Scientist: An arginine sits on a strand at the site we are considering on the host nuclease inhibitor protein from Rhodoblastus. How should a minibinder meet it and the surface around it?

The target sequence is: MSFIAYADRTGVIGFAKKCPAGALPIARHADLERLKSQVSALARVGHDNKTLLVPGVPEAENSDQAVDAMVNFTNRVSARLQEASR

The starting minibinder is: LSSKEERAFDSFFTFLDDVYLNKGEELTEEDMEEGMRAVQKLVTYLRRENKGKDVYELIKRQKNRVKSERLKGIIEAIQIYLRRVLGLESQ

Backbone model:
């Protein structure tokens, strides 16, 4: 049994056993108190309240690095899904 | 935003739209968390470059462009959160 932290359509952070339709899943953990702590740590990384940061994500030095992160994600997940279909 | 940056968002959301339209159960929550990290990296960079409003408007256009209702909902949640983080919230 596990819990999901999510951002609902109004931007409010919630916790439940299932992510509601239309909400954005943020994190998952078996222990609710640890999950709340993790989400709190993510919010503190975005200390200025103007950026959501995930711990351990290196900041980009330029546009190309940041763009590559999104392109590489799409390529990696696409390859994974194709391999699962085999 | 540059053409390269816009194409990255276009490709990202087009890919997710295709998955949700055809294979809604194939993306794991881990995959979505990885996608969030990638989006956050680009958004964080653009905010540092004083392009926060530009990226917010681009995300809004992506919501209108995608077809999956589930993805529209996910993008809407991202917009709301970004609006709060970027200080663009209005009544």
């Amino acid at each position: 049994m596990s819990f999901i932290a999510y951002a609902d359509r109004t931007g409010v952070i919630g916790f439940a056993k299932k992510c509601p339709a239309g909400a954005l899943p943020i994190a998952r953990h078996a222990d609710l108190e640890r999950l709340k702590s993790q989400v709190s740590a993510l919010a503190r990384v975005g200390h200025d309240n103007k950026t959501l940061l995930v711990p351990g994500v290196p900041e980009a030095e330029n546009s190309d690095q940041a763009v590559d992160a999104m392109v590489n994600f799409t390529n990696r997940v696409s390859a994974r899904l194709q391999e699962a279909s085999r | 935003l540059s053409s390269k940056e816009e194409r990255a968002f276009d490709s990202f959301f087009t890919f997710l739209d295709d998955v949700y339209l055809n294979k809604g159960e194939e993306l794991t929550e881990e995959d979505m968390e990885e996608g969030m990290r990638a989006v956050q990296k680009l958004v964080t960079y653009l905010r540092r470059e004083n392009k926060g409003k530009d990226v917010y408007e681009l995300i809004k256009r992506q919501k209108n462009r995608v077809k999956s209702e589930r993805l529209k909902g996910i993008i809407e949640a991202i917009q709301i959160y970004l609006r709060r983080v970027l200080g663009l919230e209005s009544q």

Colleague: That arginine is the target's R28. Every structure and outcome we discuss comes from computation, and none from measurement.

Scientist: The first trial is Y81F, in the binder's helix 4. What happens?

Colleague: Predicted affinity holds level, so the start remains the working design. The mutation removes a hydroxyl, but neither version can be placed reliably on the target, leaving no contacts to compare.

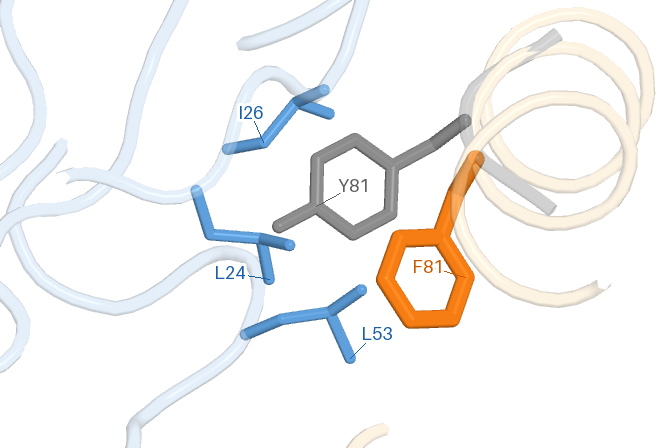
Y81F near target L24, I26 and L53, with the old binder laid onto the new pose, the old side chain gray, the new orange and target residues blue. Dashes in these pictures mark polar contacts in a single prediction; the description keeps to bonds found in a majority of the models.

Scientist: What about G73D with A77S, in the same helix?

Colleague: The pair is computed to be neutral and is dropped. Binder S77 hydrogen-bonds to the backbone of target G22 and rests against L24, while binder D73 only grazes G22.

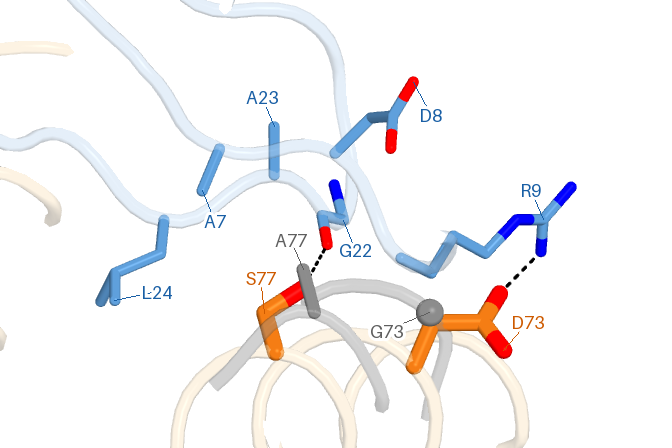
G73D and A77S beside target R9, G22, A23 and L24.

Scientist: And S11E in helix 1 with I80A in helix 4?

Colleague: That is a predicted gain, and both enter the working design. The binder now has a defined pose, with its E11 making no lasting contact and its A80 brushing target T10 and G11. A smaller side chain may let helix 4 approach, but neither mutation is tested alone.

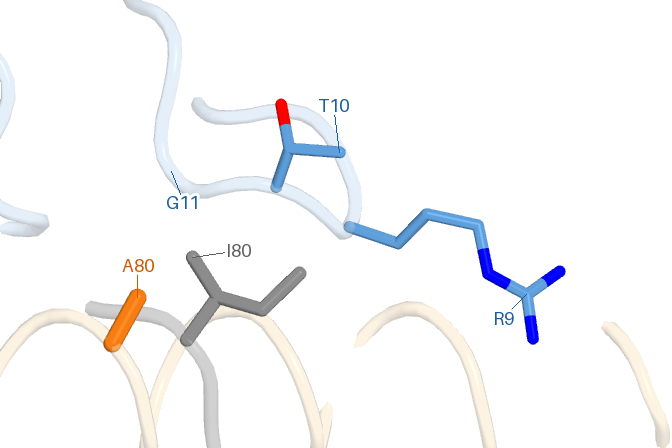
I80A near target R9, T10 and G11.

Scientist: How does F15H in helix 1 fare with E69N in helix 4?

Colleague: Predicted affinity falls, so neither is kept. Binder F15 lay against target F73, T74, V77 and S78, whereas binder E69 had no stable partner, and now the pose becomes uncertain. Polar histidine probably suits that largely hydrophobic patch poorly, though E69N may contribute.

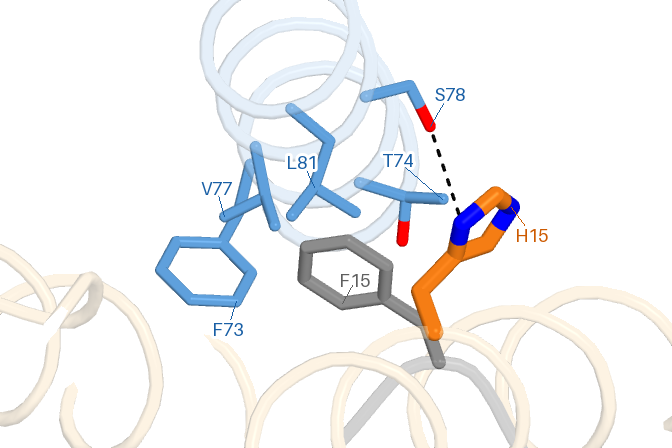
F15H facing target F73, T74, V77 and S78.

Scientist: What does V85T do in helix 4?

Colleague: It leaves predicted binding about the same, and valine stays. Valine sat against target G46, while the similarly sized threonine skims G46 and T51. Elsewhere, binder K41 picks up target V57.

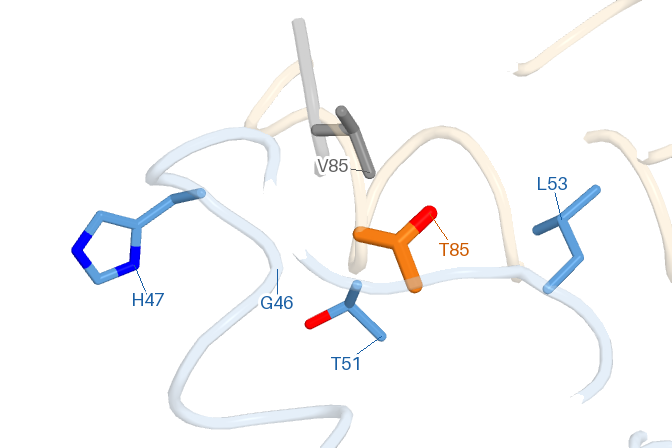
V85T near target G46, T51 and L53.

Scientist: And A77S by itself?

Colleague: It is predicted to boost binding and is carried forward. Alanine touched target L24. Serine keeps that contact, adds A23, and hydrogen-bonds to the backbones of R9 and G22, while binder Y81 gains target A7. A small hydroxyl seems well suited to bridging those target loops. Its neutral showing earlier could reflect the accompanying G73D or the absence of S11E and I80A.

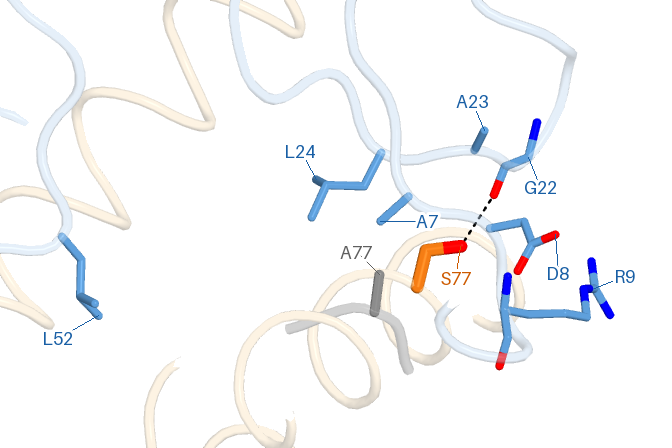
A77S among target R9, G22, A23 and L24.

Scientist: What about K23R in a loop, with D31E in helix 2?

Colleague: There is little predicted change, so both are left out. Binder R23 reaches target L81, and binder E31 preserves aspartate's salt bridge to target R80 while adding contact with V77. Both charges are conserved, and the extra contacts apparently add little.

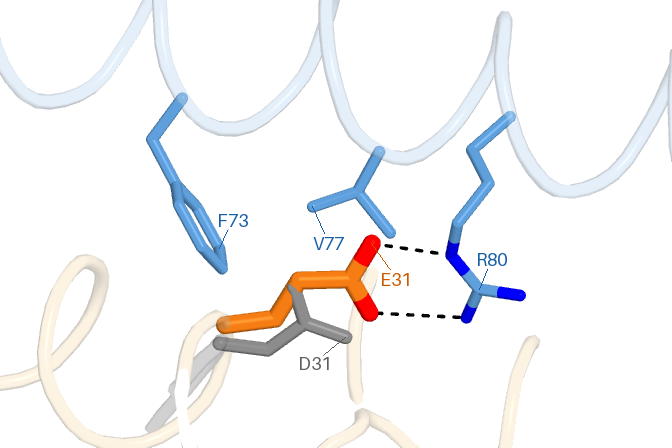
D31E beside target F73, V77 and R80.

Scientist: How about K41I in helix 2?

Colleague: It is computed to be neutral, and lysine stays. Lysine touched target V57 and A60 and hydrogen-bonded to the P58 backbone. Isoleucine lies against V57, P58 and A69, so nonpolar packing may just offset the lost bond. Binder E5 also gains target V67, while binder R37 loses V57.

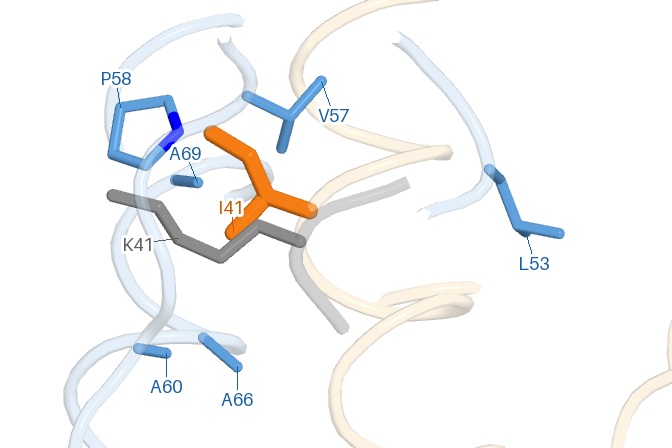
K41I among target V57, P58, A60 and A69.

Scientist: And Q40F, next door?

Colleague: Predicted affinity rises, and F40 joins the working design. Glutamine hardly reached target I26, L53 and V54, whereas phenylalanine settles against L24, L53 and V54. The ring plausibly fills a hydrophobic patch that the amide left underused. Other contacts shift too: binder R47 gains target L53, for example, and binder Y45 loses its hydrogen bond to target S63.

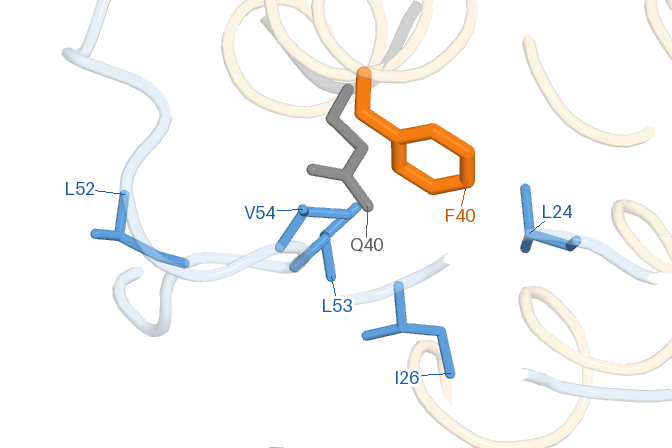
Q40F facing target L24, I26, L53 and V54.

Scientist: What if F40L follows?

Colleague: Predicted binding is roughly unchanged, and phenylalanine is retained. Leucine keeps only target V54, so the ring's additional contacts seem dispensable. Hydrophobic character may matter more here than aromaticity.

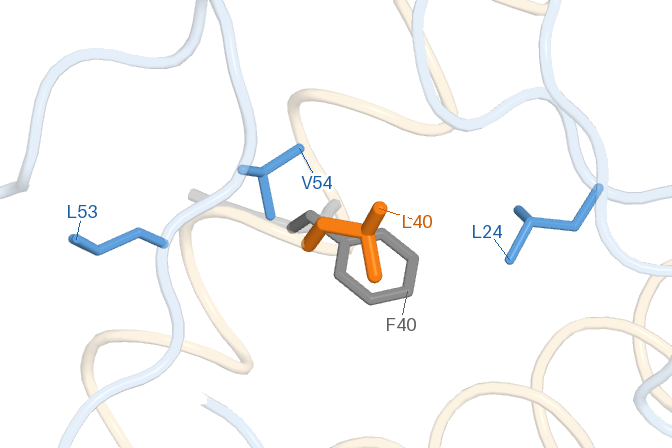
F40L beside target L24, L53 and V54.

Scientist: What comes of G35P in helix 2 with R84K in helix 4?

Colleague: A large predicted loss, and both are discarded. Binder G35 lightly touched target F73, and binder R84 hydrogen-bonded to the backbone of target G11. No reliable pose survives. Proline within a helix is a natural suspect because it breaks backbone hydrogen bonding, but this trial cannot separate the two mutations.

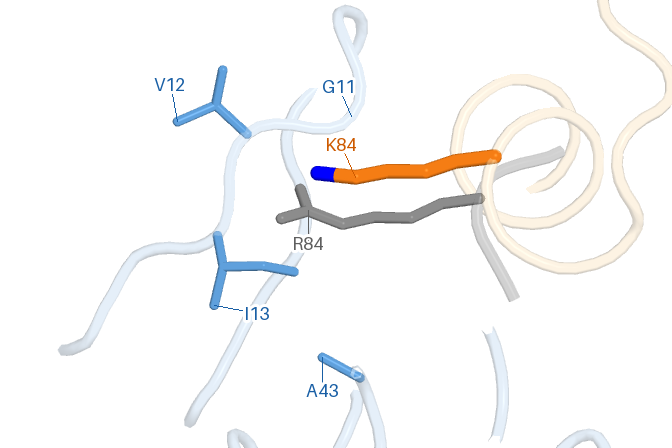
R84K near target G11, V12 and I13.

Scientist: And E33R, in helix 2?

Colleague: It is computed to be strongly unfavorable, so glutamate stays. E33 lay against target I4 and P25 and formed a salt bridge with R28. Arginine finds no steady partner, and the binder shifts, its M36 losing target P25 and its F40 losing target L53. Replacing attraction to R28 with repulsion is the likely cause.

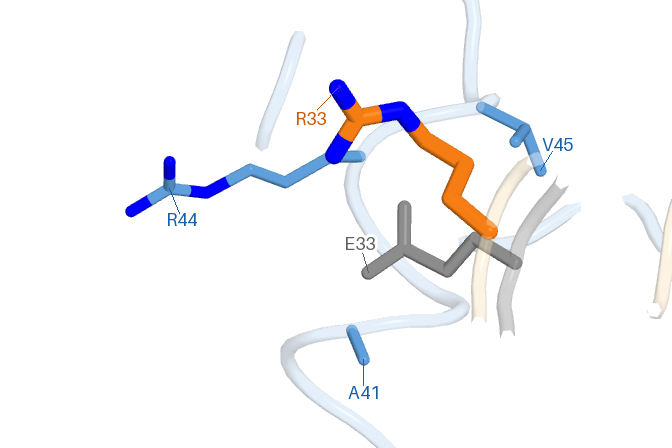
E33R near target A41, R44 and V45, with the old binder laid onto the new pose.

Scientist: How does E76K do in helix 4?

Colleague: It is predicted to diminish binding and is not kept. Glutamate formed a salt bridge with target R9, whereas lysine puts a positive charge beside it, which presumably repels. Binder R84 also loses its hydrogen bond to target G11.

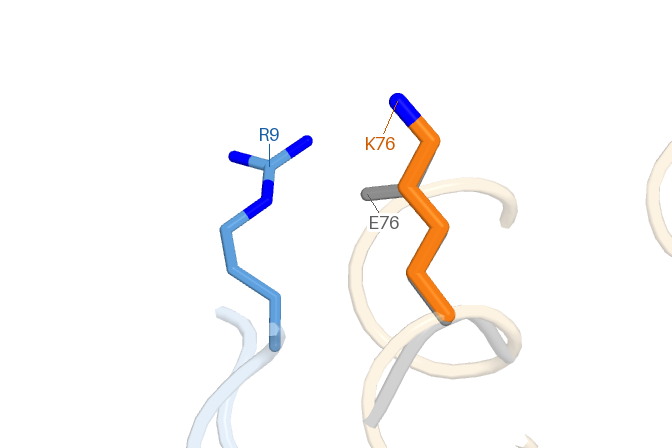
E76K beside target R9.

Scientist: What about K41I together with G73D?

Colleague: The combination is computed to be favorable, and both enter the working design. Binder K41 touched target V57, A60 and A66, while I41 covers V57, P58, A66 and A69. Binder Y45 regains its bond to the target S63 backbone and meets A66. Binder D73, like glycine, only skims target R9 and G22, though its charge might complement R9. Both mutations appeared in neutral trials on earlier designs, so the gain may depend on their pairing or on intervening changes such as Q40F.

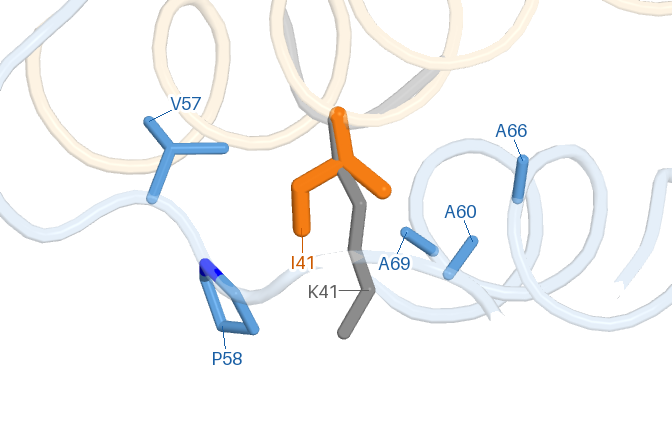
K41I among target V57, P58, A66 and A69.

Scientist: And E26W in a loop, with E33V?

Colleague: Predicted affinity falls sharply, and neither is adopted. Binder E26 grazed target R80 and L81, while tryptophan rests on L81 and A84. Binder V33 touches target A27 and R28 but cannot form a salt bridge. Binder E29 loses its own bridge to R28, although binder E30 gains one. Given E33R, losing that glutamate is the likelier cause, but E26W is not tested separately.

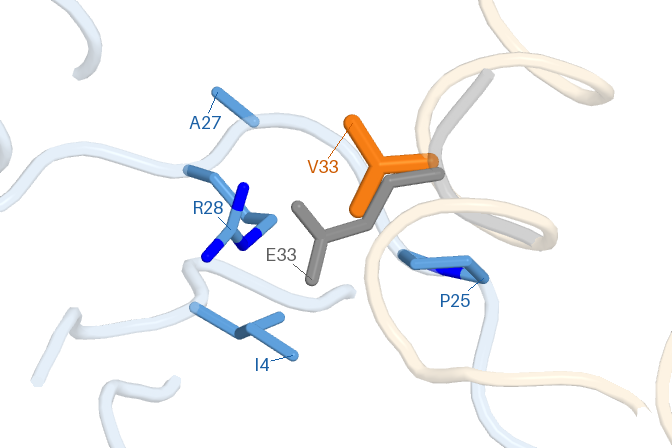
E33V near target I4, P25, A27 and R28.

Scientist: What does E29Q do in helix 2?

Colleague: Predicted affinity stays about level, and glutamate remains. E29 had a salt bridge to target R28 and a hydrogen bond to the C19 backbone, while glutamine simply leans on target K18. That bridge seems expendable, perhaps because binder E33 is still there to pair with R28.

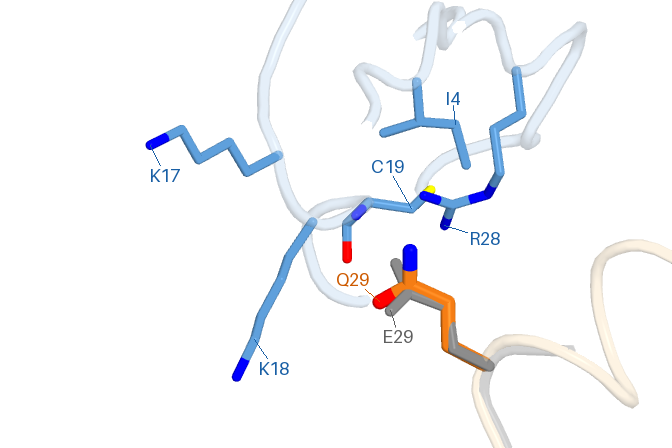
E29Q beside target K18, C19 and R28.

Scientist: Which design comes out best overall?

Colleague: The one carrying S11E, Q40F, K41I, G73D, A77S and I80A. Its predicted binding is far better than the start's, and its interface is modelled with confidence.

Its sequence is: LSSKEERAFDEFFTFLDDVYLNKGEELTEEDMEEGMRAVFILVTYLRRENKGKDVYELIKRQKNRVKSERLKDIIESIQAYLRRVLGLESQ

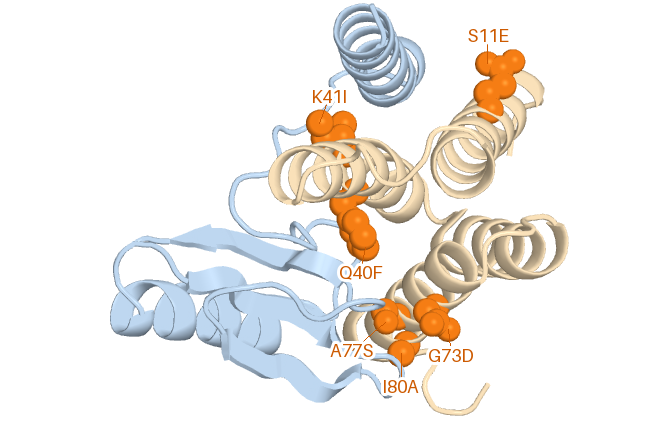
The final complex, with the target pale blue, the binder pale orange and side chains that differ from the start as orange spheres.

Scientist: So what does this target want from a binder?

Colleague: The predictions favor hydrophobic packing supported by acidic partners for the target's arginines. On the binder, that means phenylalanine or leucine at 40 against target V54, and probably F15 against the target helix around V77. Isoleucine at 41 suits the patch around target V57, at least alongside binder D73. Binder F9, F12 and L42 also cover target M70, and binder Y81 meets target I13 and L24, though these trials do not establish their worth.

Among polar positions, the predictions favor glutamate at 33 for target R28, glutamate at 76 for target R9, and serine at 77 for the nearby target backbone, possibly helped by a small residue at 80. They argue against positive charge at 33 or 76 and, less certainly because the mutations came in pairs, against valine at 33, histidine at 15 and proline within helix 2. Added contacts alone, as around target L81, do not guarantee a predicted gain.